Substitutions in a minibinder against a Staphylococcus aureus transcription accessory protein

The target is a Staphylococcus aureus transcription accessory protein (S1 RNA-binding domain); the sequence used may be only one domain of it. Its site is mostly helical, with some strand and loop, and mixes hydrophobic side chains with polar and charged groups.

Target sequence: MQSVEDAIKGAQDIIAEQISDNPKYRTKILKDMYHQGVLTTSKKKNAEDEKGIFEMYYAYSEPIKRIANHRVLAVNRGEKEKVLSVKFEFDTTSVEDFIARQEIIIIM

The binder has 79 residues and meets the site with three helices.

Starting sequence: DEELVEDFEEYQEVYEEALEEIKEDPSGETLEALSRAARWMLILAIKSGDPHLIKTAASSQLIVIIYKLRLEEEEEEEN

Predicted structure:
């Protein structure tokens, strides 16, 4: 016999899957990310990069639609080596509002 | 590019682990881990040009947004 709390969690998971599979929302977030996305990198405090392998990324920012593939790979590697702090942002407010209007409170 | 896809797959595994964690313990920390993995998936997918990876990454971002909205409602109730 499931508790009420388990039933609520199950319903929330189903709703999340339904929203995440909706092509209208996927298209909206892809468009917003492509047009607004900016990748910004900085050197982590006290990070060691004695050969300066990642020096060009110590204070770097570029829109996602323009950044070259090899730079994305390099930035990812600099983050994994704990040399770079990587931030990429795009405003998700429009998608959040779109979901809220369509799903209406749903049910929550 | 194979490197982009390999990196995408690595972050997809990280994302799936983070998704299980936030389902069990919704918090700012578990949301940040999920969000970070999903954003790397999205960037790598877009640069790869692979429509299947792009679709997967977009769905993952939508899941992150849903958990963000749920946590924001919980914080407002605790004022």
């Amino acid at each position: 016999m499931q508790s009420v709390e388990d039933a609520i969690k199950g319903a929330q998971d189903i709703i999340a899957e339904q929203i995440s599979d909706n092509p209208k929302y996927r298209t909206k977030i892809l468009k917003d990310m492509y047009h607004q996305g900016v990748l910004t990198t900085s050197k982590k405090k006290n990070a060691e990069d004695e050969k300066g392998i990642f020096e060009m990324y110590y204070a770097y920012s570029e829109p996602i639609k323009r950044i070259a593939n090899h730079r994305v790979l390099a930035v990812n590697r600099g983050e994994k080596e704990k040399v770079l702090s990587v931030k990429f942002e795009f405003d998700t407010t429009s998608v959040e509002d779109f979901i809220a209007r369509q799903e209406i409170i749903i049910i929550m | 590019d194979e490197e982009l896809v390999e990196d995408f797959e690595e972050y997809q595994e990280v994302y799936e682990e983070a998704l299980e964690e936030i389902k069990e313990d919704p918090s700012g920390e578990t949301l940040e881990a999920l969000s970070r993995a999903a954003r790397w998936m999205l960037i790598l997918a877009i640069k790869s040009g692979d429509p299947h990876l792009i679709k997967t990454a977009a769905s993952s971002q939508l899941i992150v947004i849903i958990y963000k909205l749920r946590l924001e409602e919980e914080e407002e109730e605790e004022n």

All structures and binding changes described here are computational predictions, not experimental observations. Each step makes substitutions in the parent, meaning the best binder so far, and is compared with it. Substitutions carry forward only where stated.

The first step combines I43Y, L44I and K47E in helix 2. Ile43 sits against target Ile64, Val72 and Phe88, Leu44 grazes Val72, and Lys47 hydrogen-bonds to the target backbone at Ile64 and Ile67. The variant ranks far worse. Tyr43 keeps the same neighbours, Ile44 has no lasting contact, and Glu47 retains only target Val72. Glutamate cannot donate hydrogen bonds to backbone carbonyls, a likely cost, although crowding by the tyrosine could also contribute.

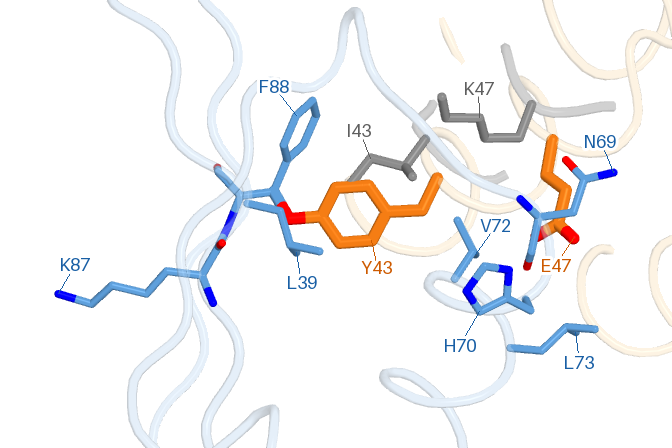
I43Y and K47E near target Asn69, Val72 and Phe88, with old side chains gray, new ones orange and target residues blue. These views use one predicted model apiece and draw its polar contacts as dashes; only those that persist from model to model count as bonds in the text.

K68R, in helix 3, replaces a lysine that forms a salt bridge with target Glu96. It is predicted to be harmless. Arginine keeps the bridge, suggesting that either positive side chain serves.

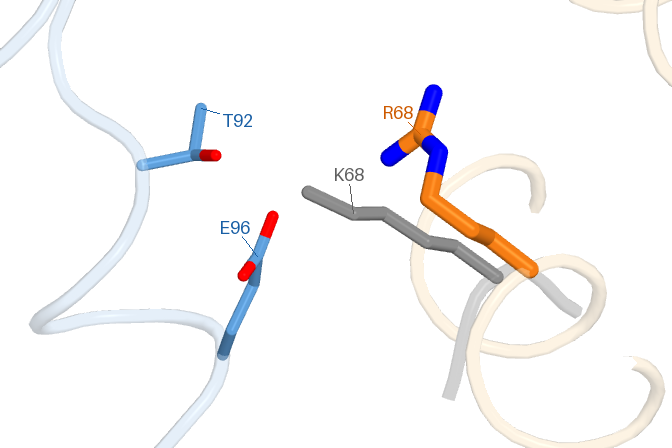
K68R beside target Thr92 and Glu96.

Next come R39I and W40F in helix 2, with A58Q in helix 3. Arg39 touches target Phe88, Trp40 covers target Val75, Asn76 and Val86 and hydrogen-bonds to Glu79, and Ala58 meets target Arg26 and Leu30. The set is predicted to impair binding. Ile39 keeps its neighbour and Gln58 adds a bond to the target backbone, but Phe40 loses target Val75, Asn76 and the bond to Glu79. Its smaller ring, lacking an NH, may be partly responsible.

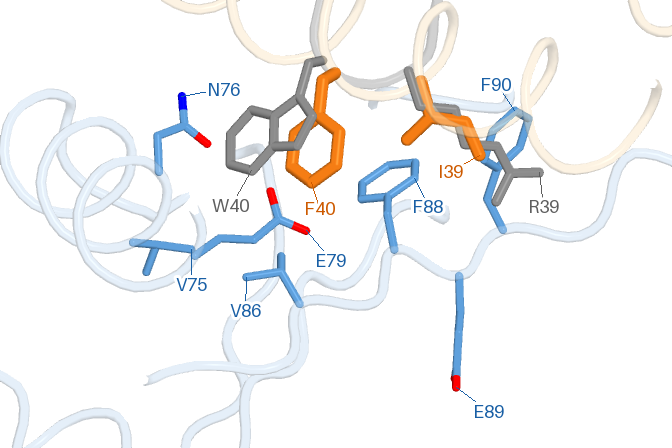
W40F and R39I with target Val75, Asn76, Glu79 and Phe88.

E10D shortens a helix 1 glutamate paired with target Lys80. The ranking hardly moves. Aspartate makes no consistent target contact, so this salt bridge appears dispensable.

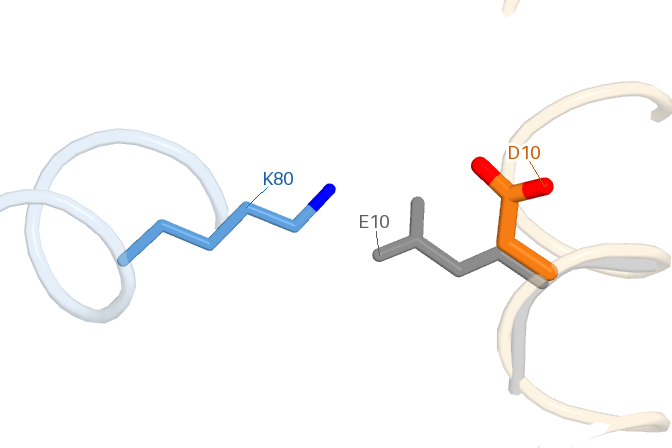
E10D and target Lys80.

Further along helix 1, K23L replaces a lysine that only brushes target Asp13. The result is expected to be a weaker binder. Leucine has marginal contact with target Lys9 and Asp13. The contacts do not explain the loss, though attraction between the lysine and the aspartate may have helped at a distance.

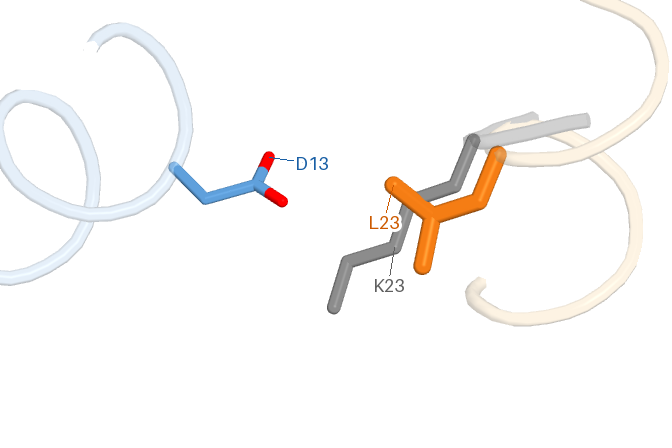
K23L near target Asp13.

Y11H alters a helix 1 tyrosine that hydrogen-bonds to target Asn76 and leans on Lys80. It is predicted to improve binding, and the variant becomes the parent. His11 keeps the hydrogen bond, binder Asp7 gains one to the same asparagine, and binder Arg39 and Gln61 reach target Phe90. The smaller ring may let the binder settle more closely while preserving the polar contact.

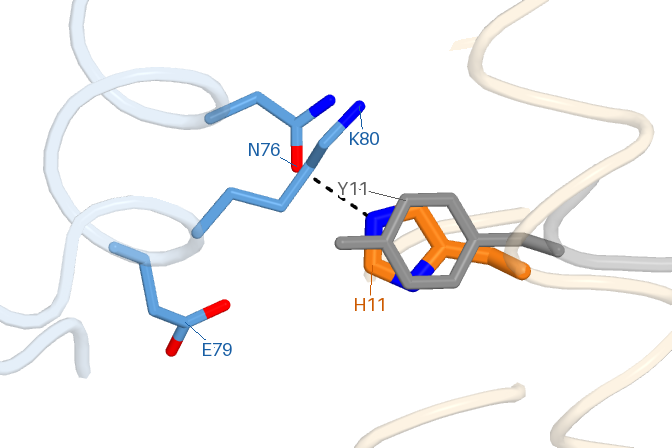
Y11H with target Asn76, Glu79 and Lys80.

In helix 3, L62V trims a leucine lying among target Ser20, Tyr25, Arg26 and Ile29. The substitution is predicted to be tolerated, without a clear gain. Valine exchanges target Arg26 for Ile19, and binder Tyr67 gains a hydrogen bond to target Asp13, while binder Ile63 leaves target Ala16. These and other shifts seem to balance.

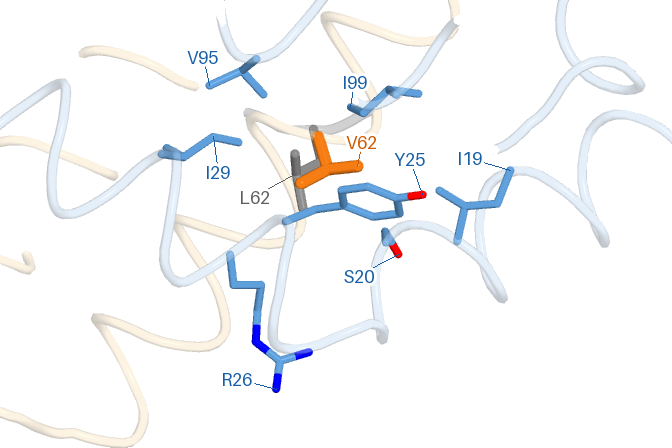
L62V among target Ile19, Ser20, Tyr25, Arg26 and Ile29.

H11N, R36Y and R70W change one residue in each helix. His11 hydrogen-bonds to target Asn76, Arg36 forms a salt bridge with target Glu79, and Arg70 bonds to the backbone of target Gln12. Together they are predicted to be harmful. Asn11 scarcely reaches its partner, Tyr36 hydrogen-bonds to target Glu79 and touches Phe88, and Trp70 rests on target Gln12 and Ile15. The added aromatic contact may not repay the hydrogen bonds lost at positions 11 and 70.

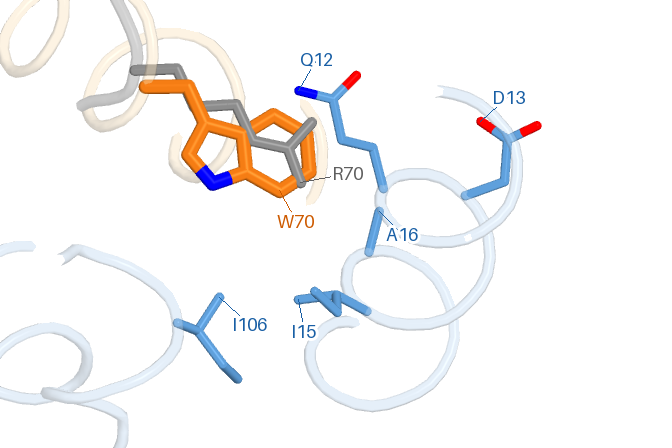
R70W beside target Gln12, Ile15 and Ala16.

E3L replaces a glutamate at the start of helix 1 that touches target Leu73. Predicted binding is essentially unchanged. Leucine meets the same residue, and its greater hydrophobicity apparently adds little so near the chain end.

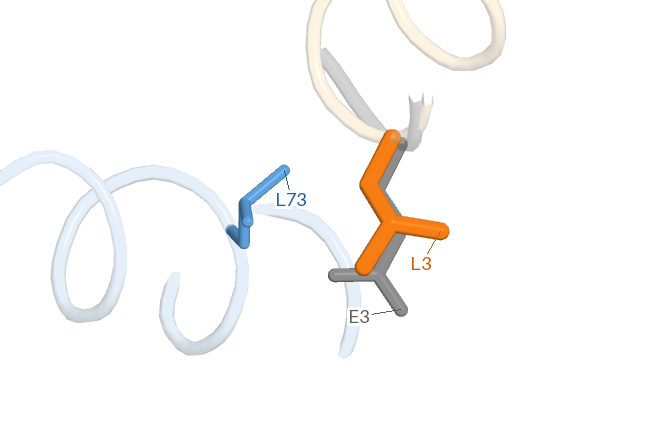
E3L and target Leu73.

L42D puts a charge in helix 2, where leucine contacts target Met33. The variant ranks level with the parent. Aspartate still touches that methionine, and binder Ile46 gains target Tyr34. Burying a carboxylate is usually costly, so the position may be partly exposed to water.

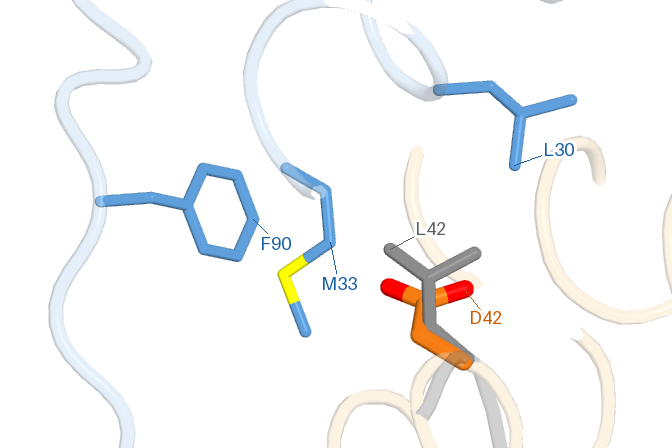
L42D near target Leu30, Met33 and Phe90.

R39M, W40D and K47Y all fall in helix 2. In this parent, Arg39 hydrogen-bonds to the target backbone at Phe88 and Phe90, Lys47 does so at Ile64 and Ile67, and Trp40 spans the patch around target Glu79. The combination is predicted to be severely damaging. Those backbone bonds vanish, Asp40 gives up the tryptophan's contacts and brings a like charge near target Glu79, and helix 1 loses contacts too. Lost packing, lost bonds and repulsion probably add up.

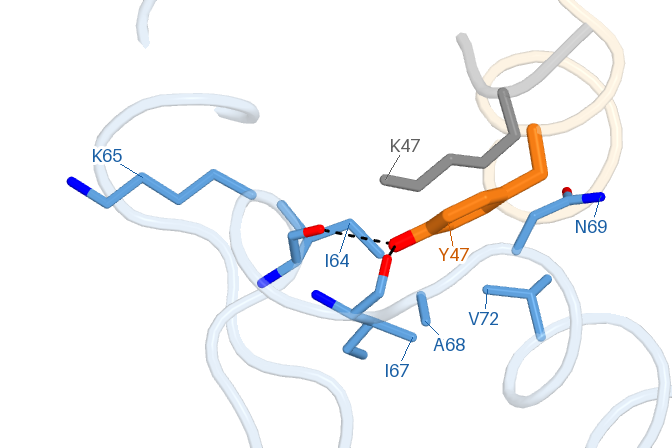
K47Y, one of three substitutions, with target Ile64, Ile67 and Val72.

K47Y is then made alone, removing a lysine that lies along target Asn69 and Val72 besides bonding to the backbone. This design ranks worse. Tyrosine here keeps the bonds to target Ile64 and Ile67, although binder Leu4 loses target Asn69. A flexible, charged amine probably suits these carbonyls better than a bulky phenol. The larger drop in the preceding step implies an additional cost from R39M, W40D or both.

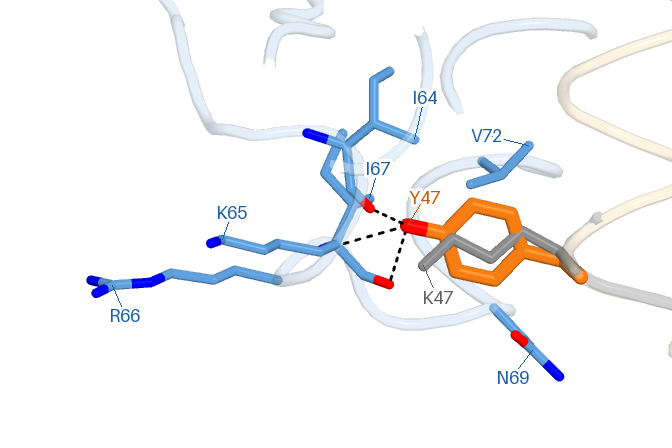
K47Y with target Ile64, Ile67, Asn69 and Val72.

Another step joins E9Y in helix 1 to I65V and E73A in helix 3. Glu9 has no regular partner, Ile65 touches target Thr92, Val95 and Glu96, and Glu73 touches target Ile107. The trio is predicted to be harmless. Tyr9 stays off the interface, Val65 loses only target Val95, and Ala73 keeps its neighbour, so little seems to be at stake.

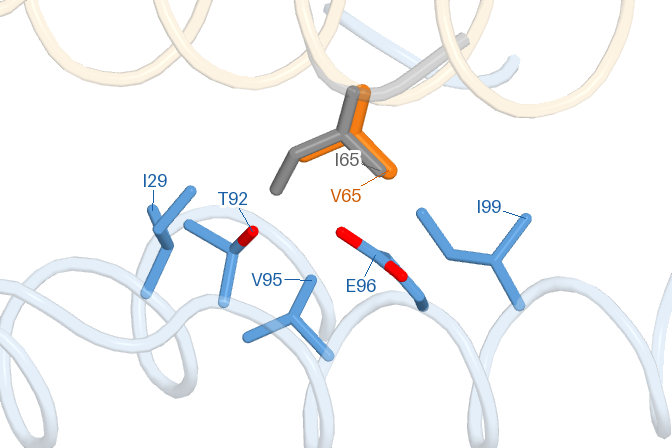
I65V beside target Thr92, Val95 and Glu96.

E73M changes the same glutamate next to target Ile107. It is predicted to be neutral. Methionine keeps that contact, as alanine did, suggesting little preference at this position.

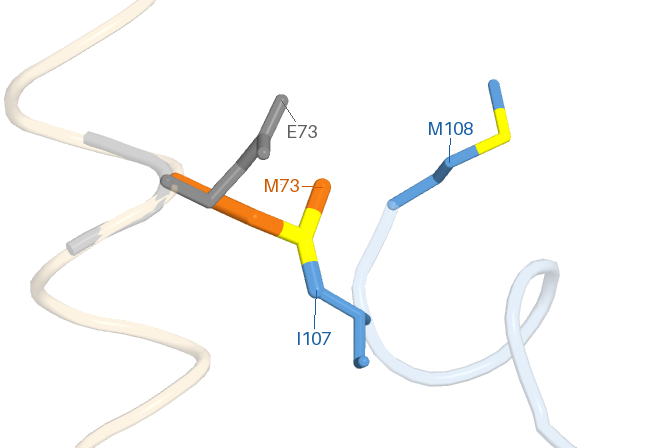
E73M with target Ile107 and Met108.

R36H, A58T and L62V follow together. Arg36 pairs with target Glu79, while Ala58 and Leu62 face the target helix bearing Arg26. The set is predicted to be advantageous and gives the new parent. His36 hydrogen-bonds to target Glu79 and touches Phe88, Thr58 adds target Ile29, and Val62 reaches target Ile19. A close approach of like charges between binder Lys55 and target Arg26 also disappears. Because L62V alone was neutral, the gain probably reflects a closer fit at 36 or 58, or the substitutions acting jointly.

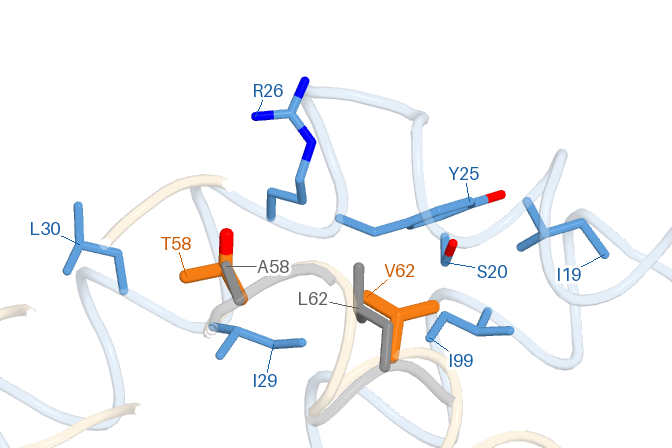
L62V and A58T among target Ile19, Arg26, Ile29 and Leu30.

The next substitutions are H36R, T58L and Q61N. His36 engages target Glu79 and Phe88, Thr58 meets target Arg26, Ile29 and Leu30, and Gln61 in helix 3 touches target Ile29 and Phe90. A weaker binder is expected. Arg36 does not recover its salt bridge, Leu58 keeps the same neighbours, Asn61 shifts to target Met33, and binder Arg39 loses its backbone bonds. The larger leucine may push the surfaces apart, but the three effects cannot be separated.

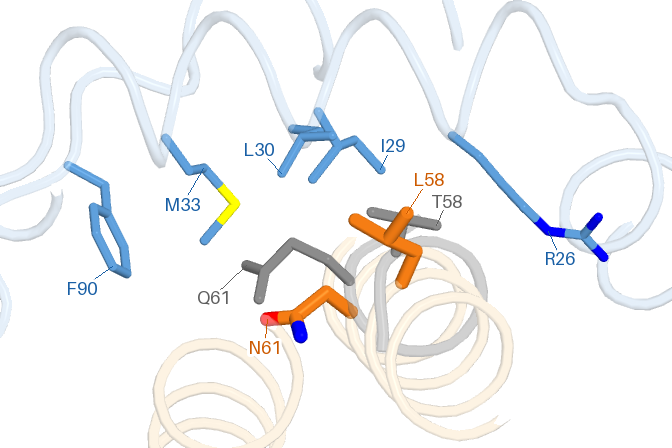
T58L and Q61N near target Ile29, Leu30, Met33 and Phe90.

I66V shortens a helix 3 isoleucine in contact with target Ala16, Ile19 and Ile106. It is predicted to be tolerated, and the parent stands. Valine loses only target Ile106, apparently a minor contact.

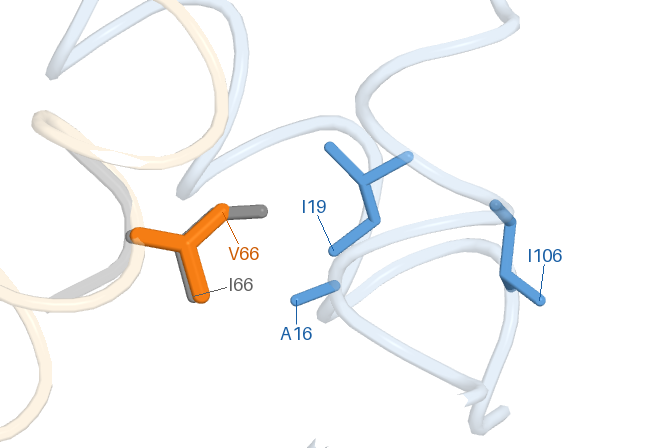
I66V with target Ala16, Ile19 and Ile106.

The best design overall carries Y11H, R36H, A58T and L62V. It ranks far better than the starting binder, and its interface is modelled with confidence.

Final sequence: DEELVEDFEEHQEVYEEALEEIKEDPSGETLEALSHAARWMLILAIKSGDPHLIKTATSSQVIVIIYKLRLEEEEEEEN

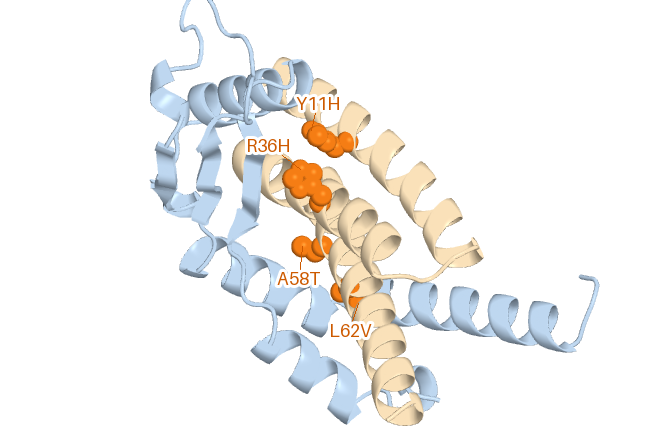
The final complex, with the target pale blue, the binder pale orange and the side chains that differ from the start as orange spheres.

The predictions favor an interface built around binder helix 2: tryptophan at 40 to cover the target and hydrogen-bond to its Glu79, and arginine at 39 and lysine at 47 to reach its backbone. Isoleucine at 43 fills the hydrophobic patch between them. Of these positions, only 47 was varied alone. Histidines at 11 and 36 offer compact hydrogen-bonding rings to target Asn76 and Glu79, with the clearer evidence at 11. On helix 3, the predictions lean toward a small residue such as threonine at 58 and accept the aliphatic side chains tried at 62, 65 and 66, as well as either lysine or arginine at 68. Binder positions 3, 9, 10, 42 and 73 tolerate the changes tried. The predictions disfavor tyrosine at 47 and leucine in place of Lys23 and, judging from combined substitutions only, acidic residues at 40 or 47, a smaller ring at 40 and long side chains at 58.